Researcher: The target is the DNA-binding domain of a bacterial protein annotated as a methylated-DNA-[protein]-cysteine S-methyltransferase. The binder is a nanobody, and both chains are numbered sequentially, without antibody conventions.

Target: MSPLRTALYNTIRLIPRGKVATYGILAKHFHTSPRAIASMLAANTLLDTYPCYRIIHTDGRIGGYREWTEEKIRRLYADGIKTVWGKIDLWKHEFTKF

Starting nanobody: EVQLVESGGGLVQPGGSLRLSCTTSTSLLRFNTMGWYRQAPGKQRELVASINRRGRAHYADSMKGRFTISRDNARNTVFLEMNNLTTEDTAVYYCNALRIDPRGEVNGYWGQGTQVTVSS

Structure prediction before any mutation:
Amino acid sequence: MSPLRTALYNTIRLIPRGKVATYGILAKHFHTSPRAIASMLAANTLLDTYPCYRIIHTDGRIGGYREWTEEKIRRLYADGIKTVWGKIDLWKHEFTKF
Amino acid sequence: EVQLVESGGGLVQPGGSLRLSCTTSTSLLRFNTMGWYRQAPGKQRELVASINRRGRAHYADSMKGRFTISRDNARNTVFLEMNNLTTEDTAVYYCNALRIDPRGEVNGYWGQGTQVTVSS
């Protein structure tokens, strides 16, 4: 696992249950693109250790490819996070203290 | 309306096995994902396993290799096979179904739960 990917994974551990972060804020933090963040997170196989399902789009959309989007929704639902009109309310749930 | 009924809980010794069942009042194909959750005394409810319409399963990291989720669409039933149980697995186990409508709204349906107690 690359040093950047390791750092990213350890950074998302800071996001507590019931909170989310955006691809945009992580991209800014690591001086890279949101697409690069998404690609690195897609390789994660330890979802409880590295809660990549807590990373969503800046406009509140869940993100992810088809079946992964459903699993993200499942895990966010387990965290007590609900959607309204298909989006998460970032005012309520956003975590920014990286 | 949509009803989910769990069964198969009970008392089991450490190292033992149980099979939980969750029968729905409607076709499983109406739901995007089915899942098992558990809640131990004094703890938050946590996701144990999920399974989608195509049969793809995901597990909490600590349950990998011990628990197996499966579905039988003909019987409208989802199963959780639990092996090598420890006292830390003692909890009420809940079946849950999620329907994600075309607008992206998530509707969750819960069973009443079935008690699993692992004790010597």

Where is the site?

Modeller: It centres on the target's helical stretch from E67 to A78, with loops around L46 and T83 alongside. The nanobody meets it with its CDR loops and part of its framework. All structures and binding changes here are computed, not measured, and reflect how a prediction rates each variant's interface.

Researcher: The first trial puts N52H and R54S into CDR2. Upgrade or downgrade?

Modeller: A predicted downgrade. N52 hydrogen-bonds to target E67, and R54 forms a salt bridge with it. H52 instead packs on target E67 and E70 and bonds to E70, while S54 offers E67 only a neutral hydrogen bond. Binder T33 also loses its bonds to target R74. Either loss could matter, and the mutations can't be separated.

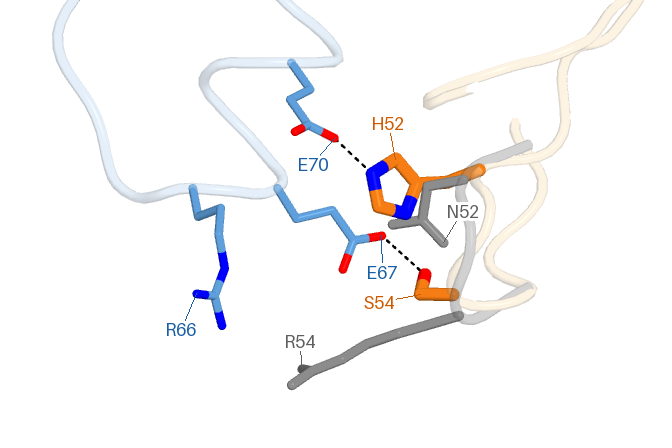
N52H and R54S near target R66, E67 and E70, with old side chains gray, new ones orange and target residues blue. In every panel, a dashed line is a polar contact in that particular model; the text counts only contacts that most of the models share.

Researcher: Briefly, L98P with E105D in CDR3, and binding?

Modeller: The pair is predicted to impair it severely. In the current lead, L98 rests on target R74 and Y77, and E105 bonds to the backbone of target W85 and G86. The variant has no reliable placement, so its contacts are unknown. Proline may distort the loop, or the shorter aspartate may fall short of its partners.

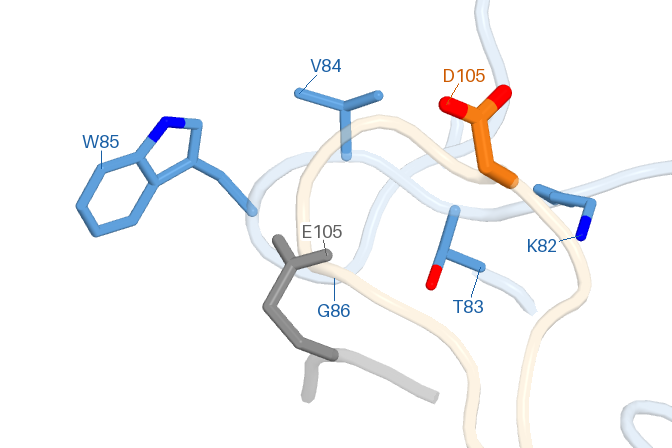
E105D, laid onto the earlier design's pose, beside target K82 through G86.

Researcher: What is the net effect of G104N and V106H, also in CDR3?

Modeller: A large predicted loss in binding. G104 bonds through its backbone to target T83, and V106 sits against target I73 and Y77. Again the pose becomes uncertain. The loop may need glycine's flexibility, or a bulky, polar histidine may fit poorly where valine sat.

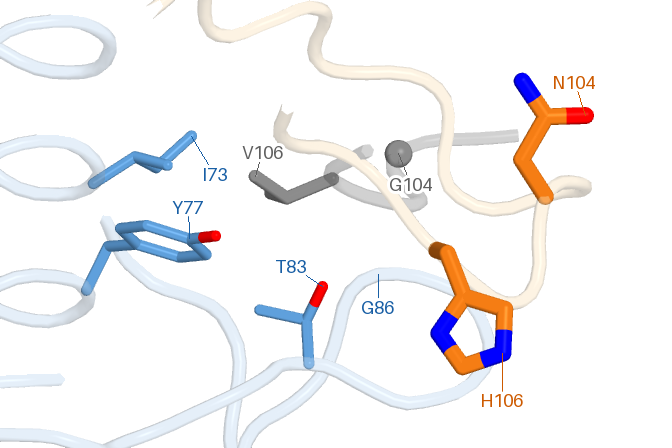
G104N and V106H, laid onto the earlier design's pose, near target I73, Y77, T83 and G86.

Researcher: Does V106T alone weaken or strengthen the grip?

Modeller: Neither; the modelled grip is essentially unchanged. Threonine, shaped like valine, stays on target Y77 and trades contact with target I73 for hydrogen bonds to target T83. Binder E105 loses its bonds to the target backbone, so gains and losses may cancel. The starting design remains the current lead.

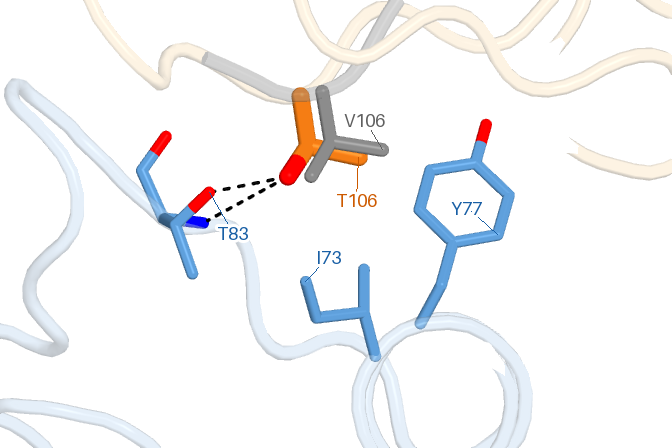
V106T beside target I73, Y77 and T83.

Researcher: Is T33S, in CDR1, an upgrade or a downgrade?

Modeller: A predicted upgrade, and it becomes the current lead. Serine keeps threonine's backbone and side-chain hydrogen bonds to target R74, while binder E105 loses its bond to target G86. Those contacts don't explain the gain. Perhaps dropping the methyl group eases the hydroxyl's fit beside the arginine.

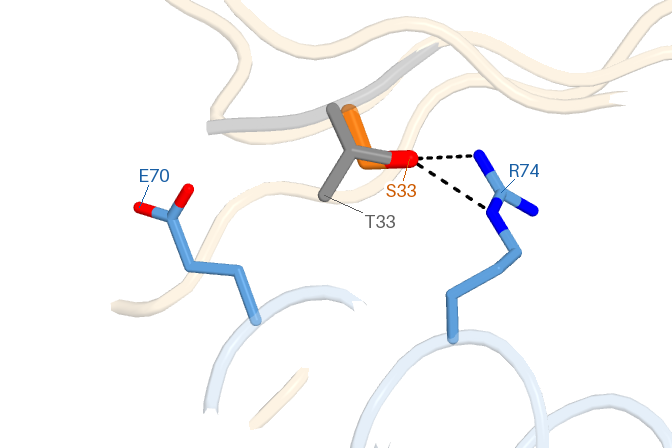
T33S beside target E70 and R74.

Researcher: What do H58F in CDR2 and G108F in CDR3 do to binding?

Modeller: They improve predicted binding, and both are carried forward. H58 packs on and hydrogen-bonds to target E71; F58 gives up the bond but also reaches target W68. G108 only grazes target Y77, whereas F108 lies against it and target R74. Rings suit aromatic neighbours and arginine's flat end, so the added packing plausibly outweighs losses such as binder N32's bond to target E70. Neither mutation can take sole credit.

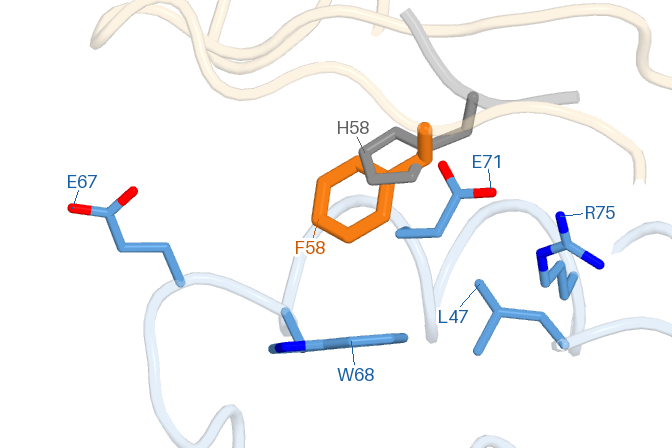
H58F among target L47, E67, W68, E71 and R75.

Researcher: What is the net effect of N52T and F58W in CDR2?

Modeller: A net gain in predicted binding, so both enter the current lead. N52 by now hardly reaches target E67 or E70, but T52 packs on E67 and donates a hydrogen bond to it. W58 keeps phenylalanine's contacts and extends to target L47 and E67. Binder N32 also regains its bond to target E70. Either mutation could be responsible.

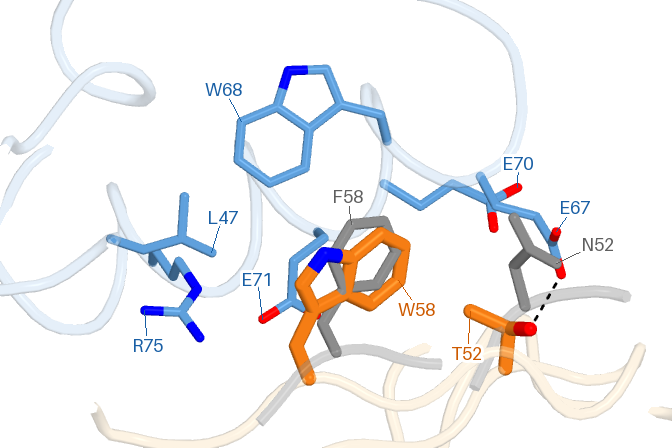
N52T and F58W near target L47, E67, W68, E70 and E71.

Researcher: Do W58F and G104M together loosen or tighten the grip?

Modeller: Neither, by prediction. F58 retains target W68 and E71 but lets go of target L47 and E67. M104 lies on target W85 and G86, where glycine now has no lasting contact. Either the changes offset each other or neither matters much.

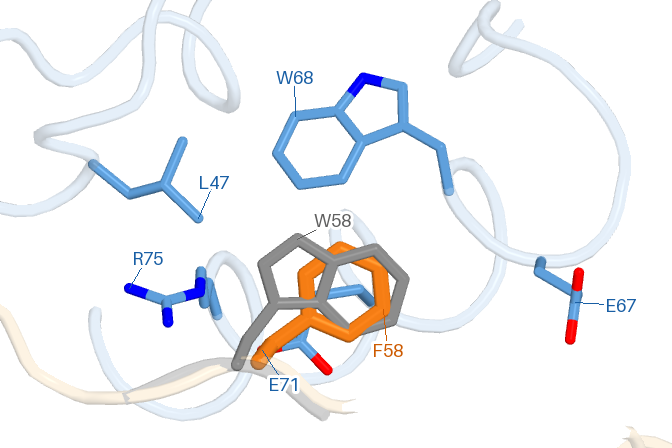
W58F among target L47, E67, W68, E71 and R75.

Researcher: Is M34V in CDR1, paired with G104M, an upgrade or a downgrade?

Modeller: A sideways move in the prediction. Methionine and valine at binder position 34 both only brush target R74, and M104 adds contact with target G86 to no evident benefit.

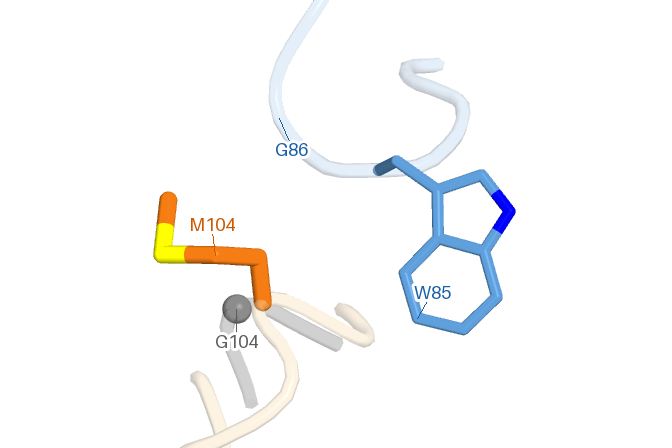
G104M near target W85 and G86.

Researcher: And G104M by itself?

Modeller: No predicted effect, and it is left out. Methionine again touches target G86. Since it is neutral alone, its partners M34V and W58F are probably near neutral too. That hints that N52T contributed more than F58W to their joint gain.

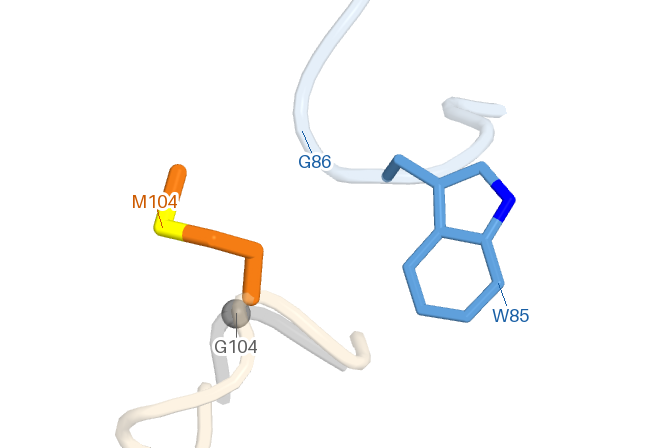
G104M alone, near target W85 and G86.

Researcher: What is the net effect of G55K in CDR2?

Modeller: No net effect is predicted. Glycine is just within reach of target E67, and lysine makes no consistent target contact. A positive charge near an acidic patch apparently adds little without a partner.

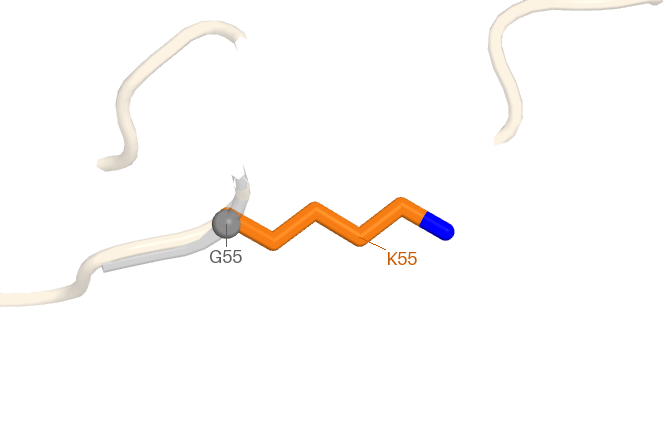
G55K, with no target residue close enough to be drawn.

Researcher: Does I100M in CDR3 weaken or strengthen the grip?

Modeller: The expected grip is about the same. In the current lead, I100 skims target E70 and I73. The longer, flexible methionine settles on I73, but that contact seems too peripheral to matter.

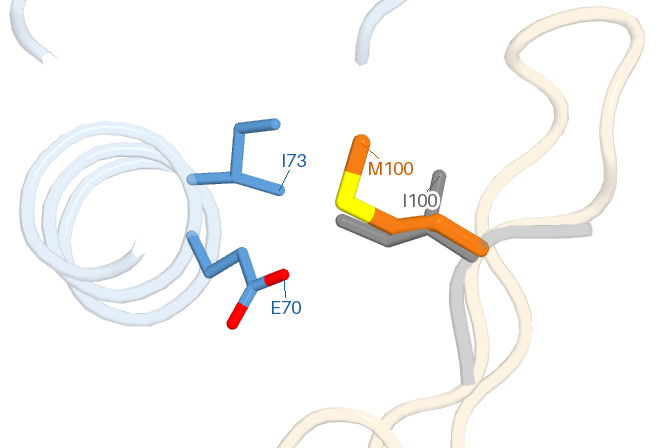
I100M near target E70 and I73.

Researcher: G35N, in CDR1: upgrade or downgrade?

Modeller: A large predicted downgrade. Glycine scarcely touches target R74, whereas asparagine presses against it. Binder S33 loses its backbone bond to that arginine, and binder Y37 loses its hydrogen bond too. A new salt bridge from binder R54 to target E67 doesn't compensate. Glycine probably provides the room R74 needs.

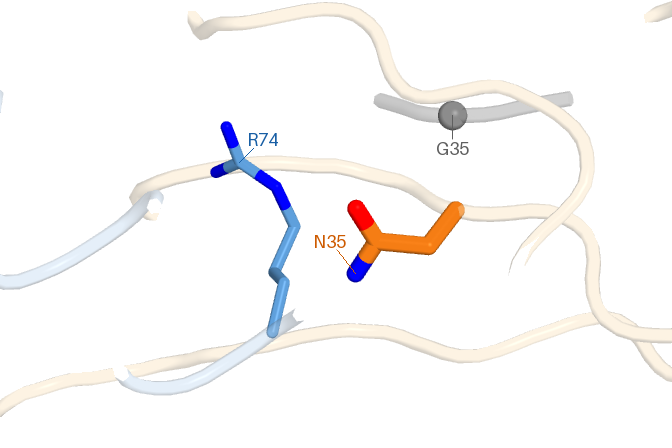
G35N beside target R74.

Researcher: Briefly, W58H and binding?

Modeller: It impairs predicted binding. Histidine keeps target W68 and E71 but loses target L47 and E67, and binder N32's bond to target E70 goes. Phenylalanine covers the same reduced patch without apparent penalty, so reach alone is an unlikely explanation. This spot seems to prefer a more hydrophobic ring.

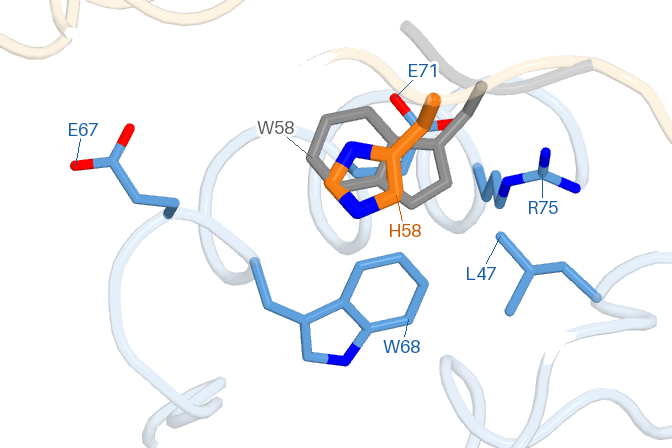
W58H among target L47, E67, W68, E71 and R75.

Researcher: What is the net effect of S33D?

Modeller: A large net loss in modelled binding. Aspartate replaces serine's hydrogen bonds to target R74 with a salt bridge, but it also sits close to the negative charge of target E71. Repulsion, and the cost of burying a charge, probably outweigh the new pairing.

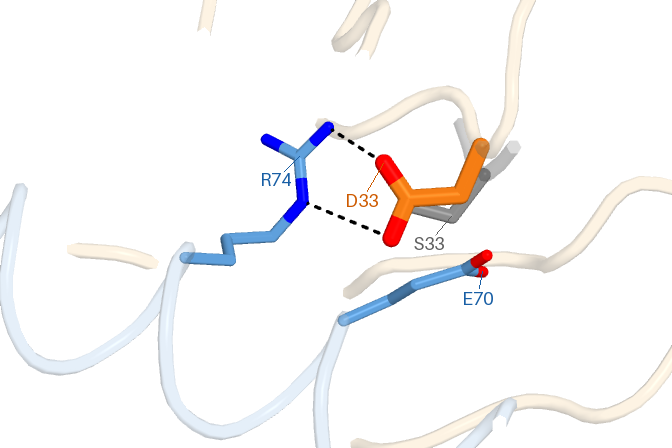
S33D beside target E70 and R74.

Researcher: Does S33V loosen or tighten the grip?

Modeller: It is predicted to loosen it. Valine packs on target E70 and R74 but makes none of serine's hydrogen bonds. Binder Y37 and L47 also lose their hold on that arginine. Taken with threonine and aspartate, this suggests position 33 needs a small, neutral hydroxyl side chain.

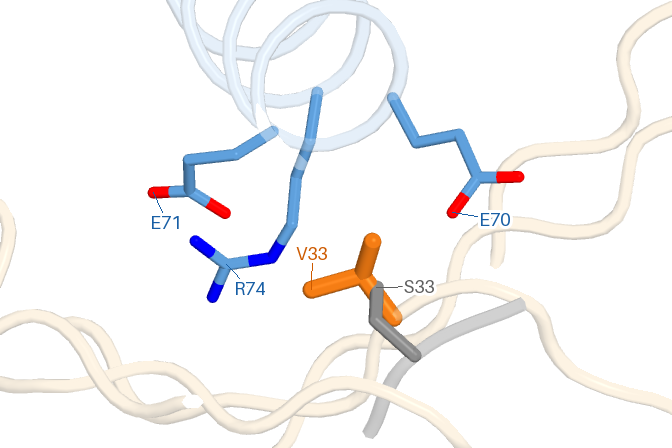
S33V among target E70, E71 and R74.

Researcher: Is Y59H, in CDR2, an upgrade or a downgrade?

Modeller: A predicted downgrade. Tyrosine and histidine both make only glancing contact with target R75, so the contacts leave this unexplained. Tyrosine may help support the nanobody's own structure.

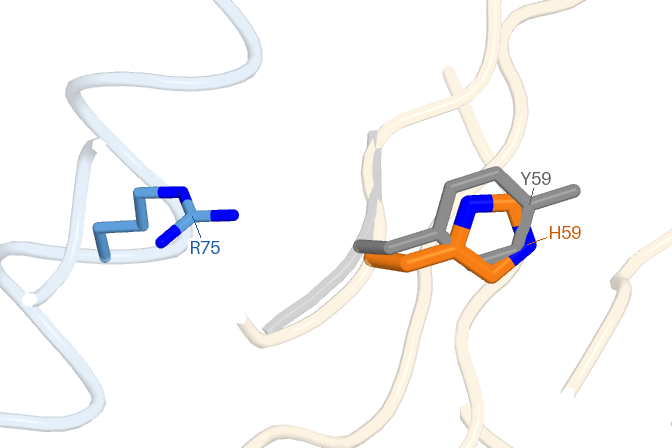
Y59H near target R75.

Researcher: Which design comes out best overall?

Modeller: The one carrying T33S, N52T, H58W and G108F. It has a confidently modelled interface and is predicted to bind far better than the start, though real binding is unknown.

Final nanobody: EVQLVESGGGLVQPGGSLRLSCTTSTSLLRFNSMGWYRQAPGKQRELVASITRRGRAWYADSMKGRFTISRDNARNTVFLEMNNLTTEDTAVYYCNALRIDPRGEVNFYWGQGTQVTVSS

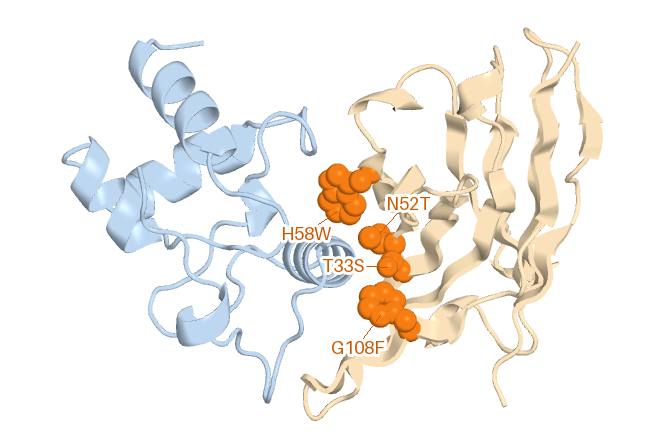
The final complex, with the target pale blue, the binder pale orange and side chains that differ from the start as orange spheres.

Researcher: What does this target want from a binder?

Modeller: The predictions favor neutral hydrogen-bonding groups around target R74, supplied by binder S33, Y37 and N96, with glycine at 35 leaving space. Binder N32, S50 and T52 offer small polar side chains to target E70, E71 and E67. The favored design also has a hydrophobic ring at 58, tryptophan or probably phenylalanine, against target W68, and F108 and V106 against target Y77, where threonine also serves at 106. Framework D61 and K64 bond to the target loop from T45 to T49, though no trial probes them.

The predictions disfavor an acid or valine at binder position 33, asparagine at 35, and histidine at 58 or 59. The pairs N52H with R54S, L98P with E105D, and G104N with V106H also fare poorly. Longer side chains at the edges, such as K55, M100 and M104, bring no predicted gain.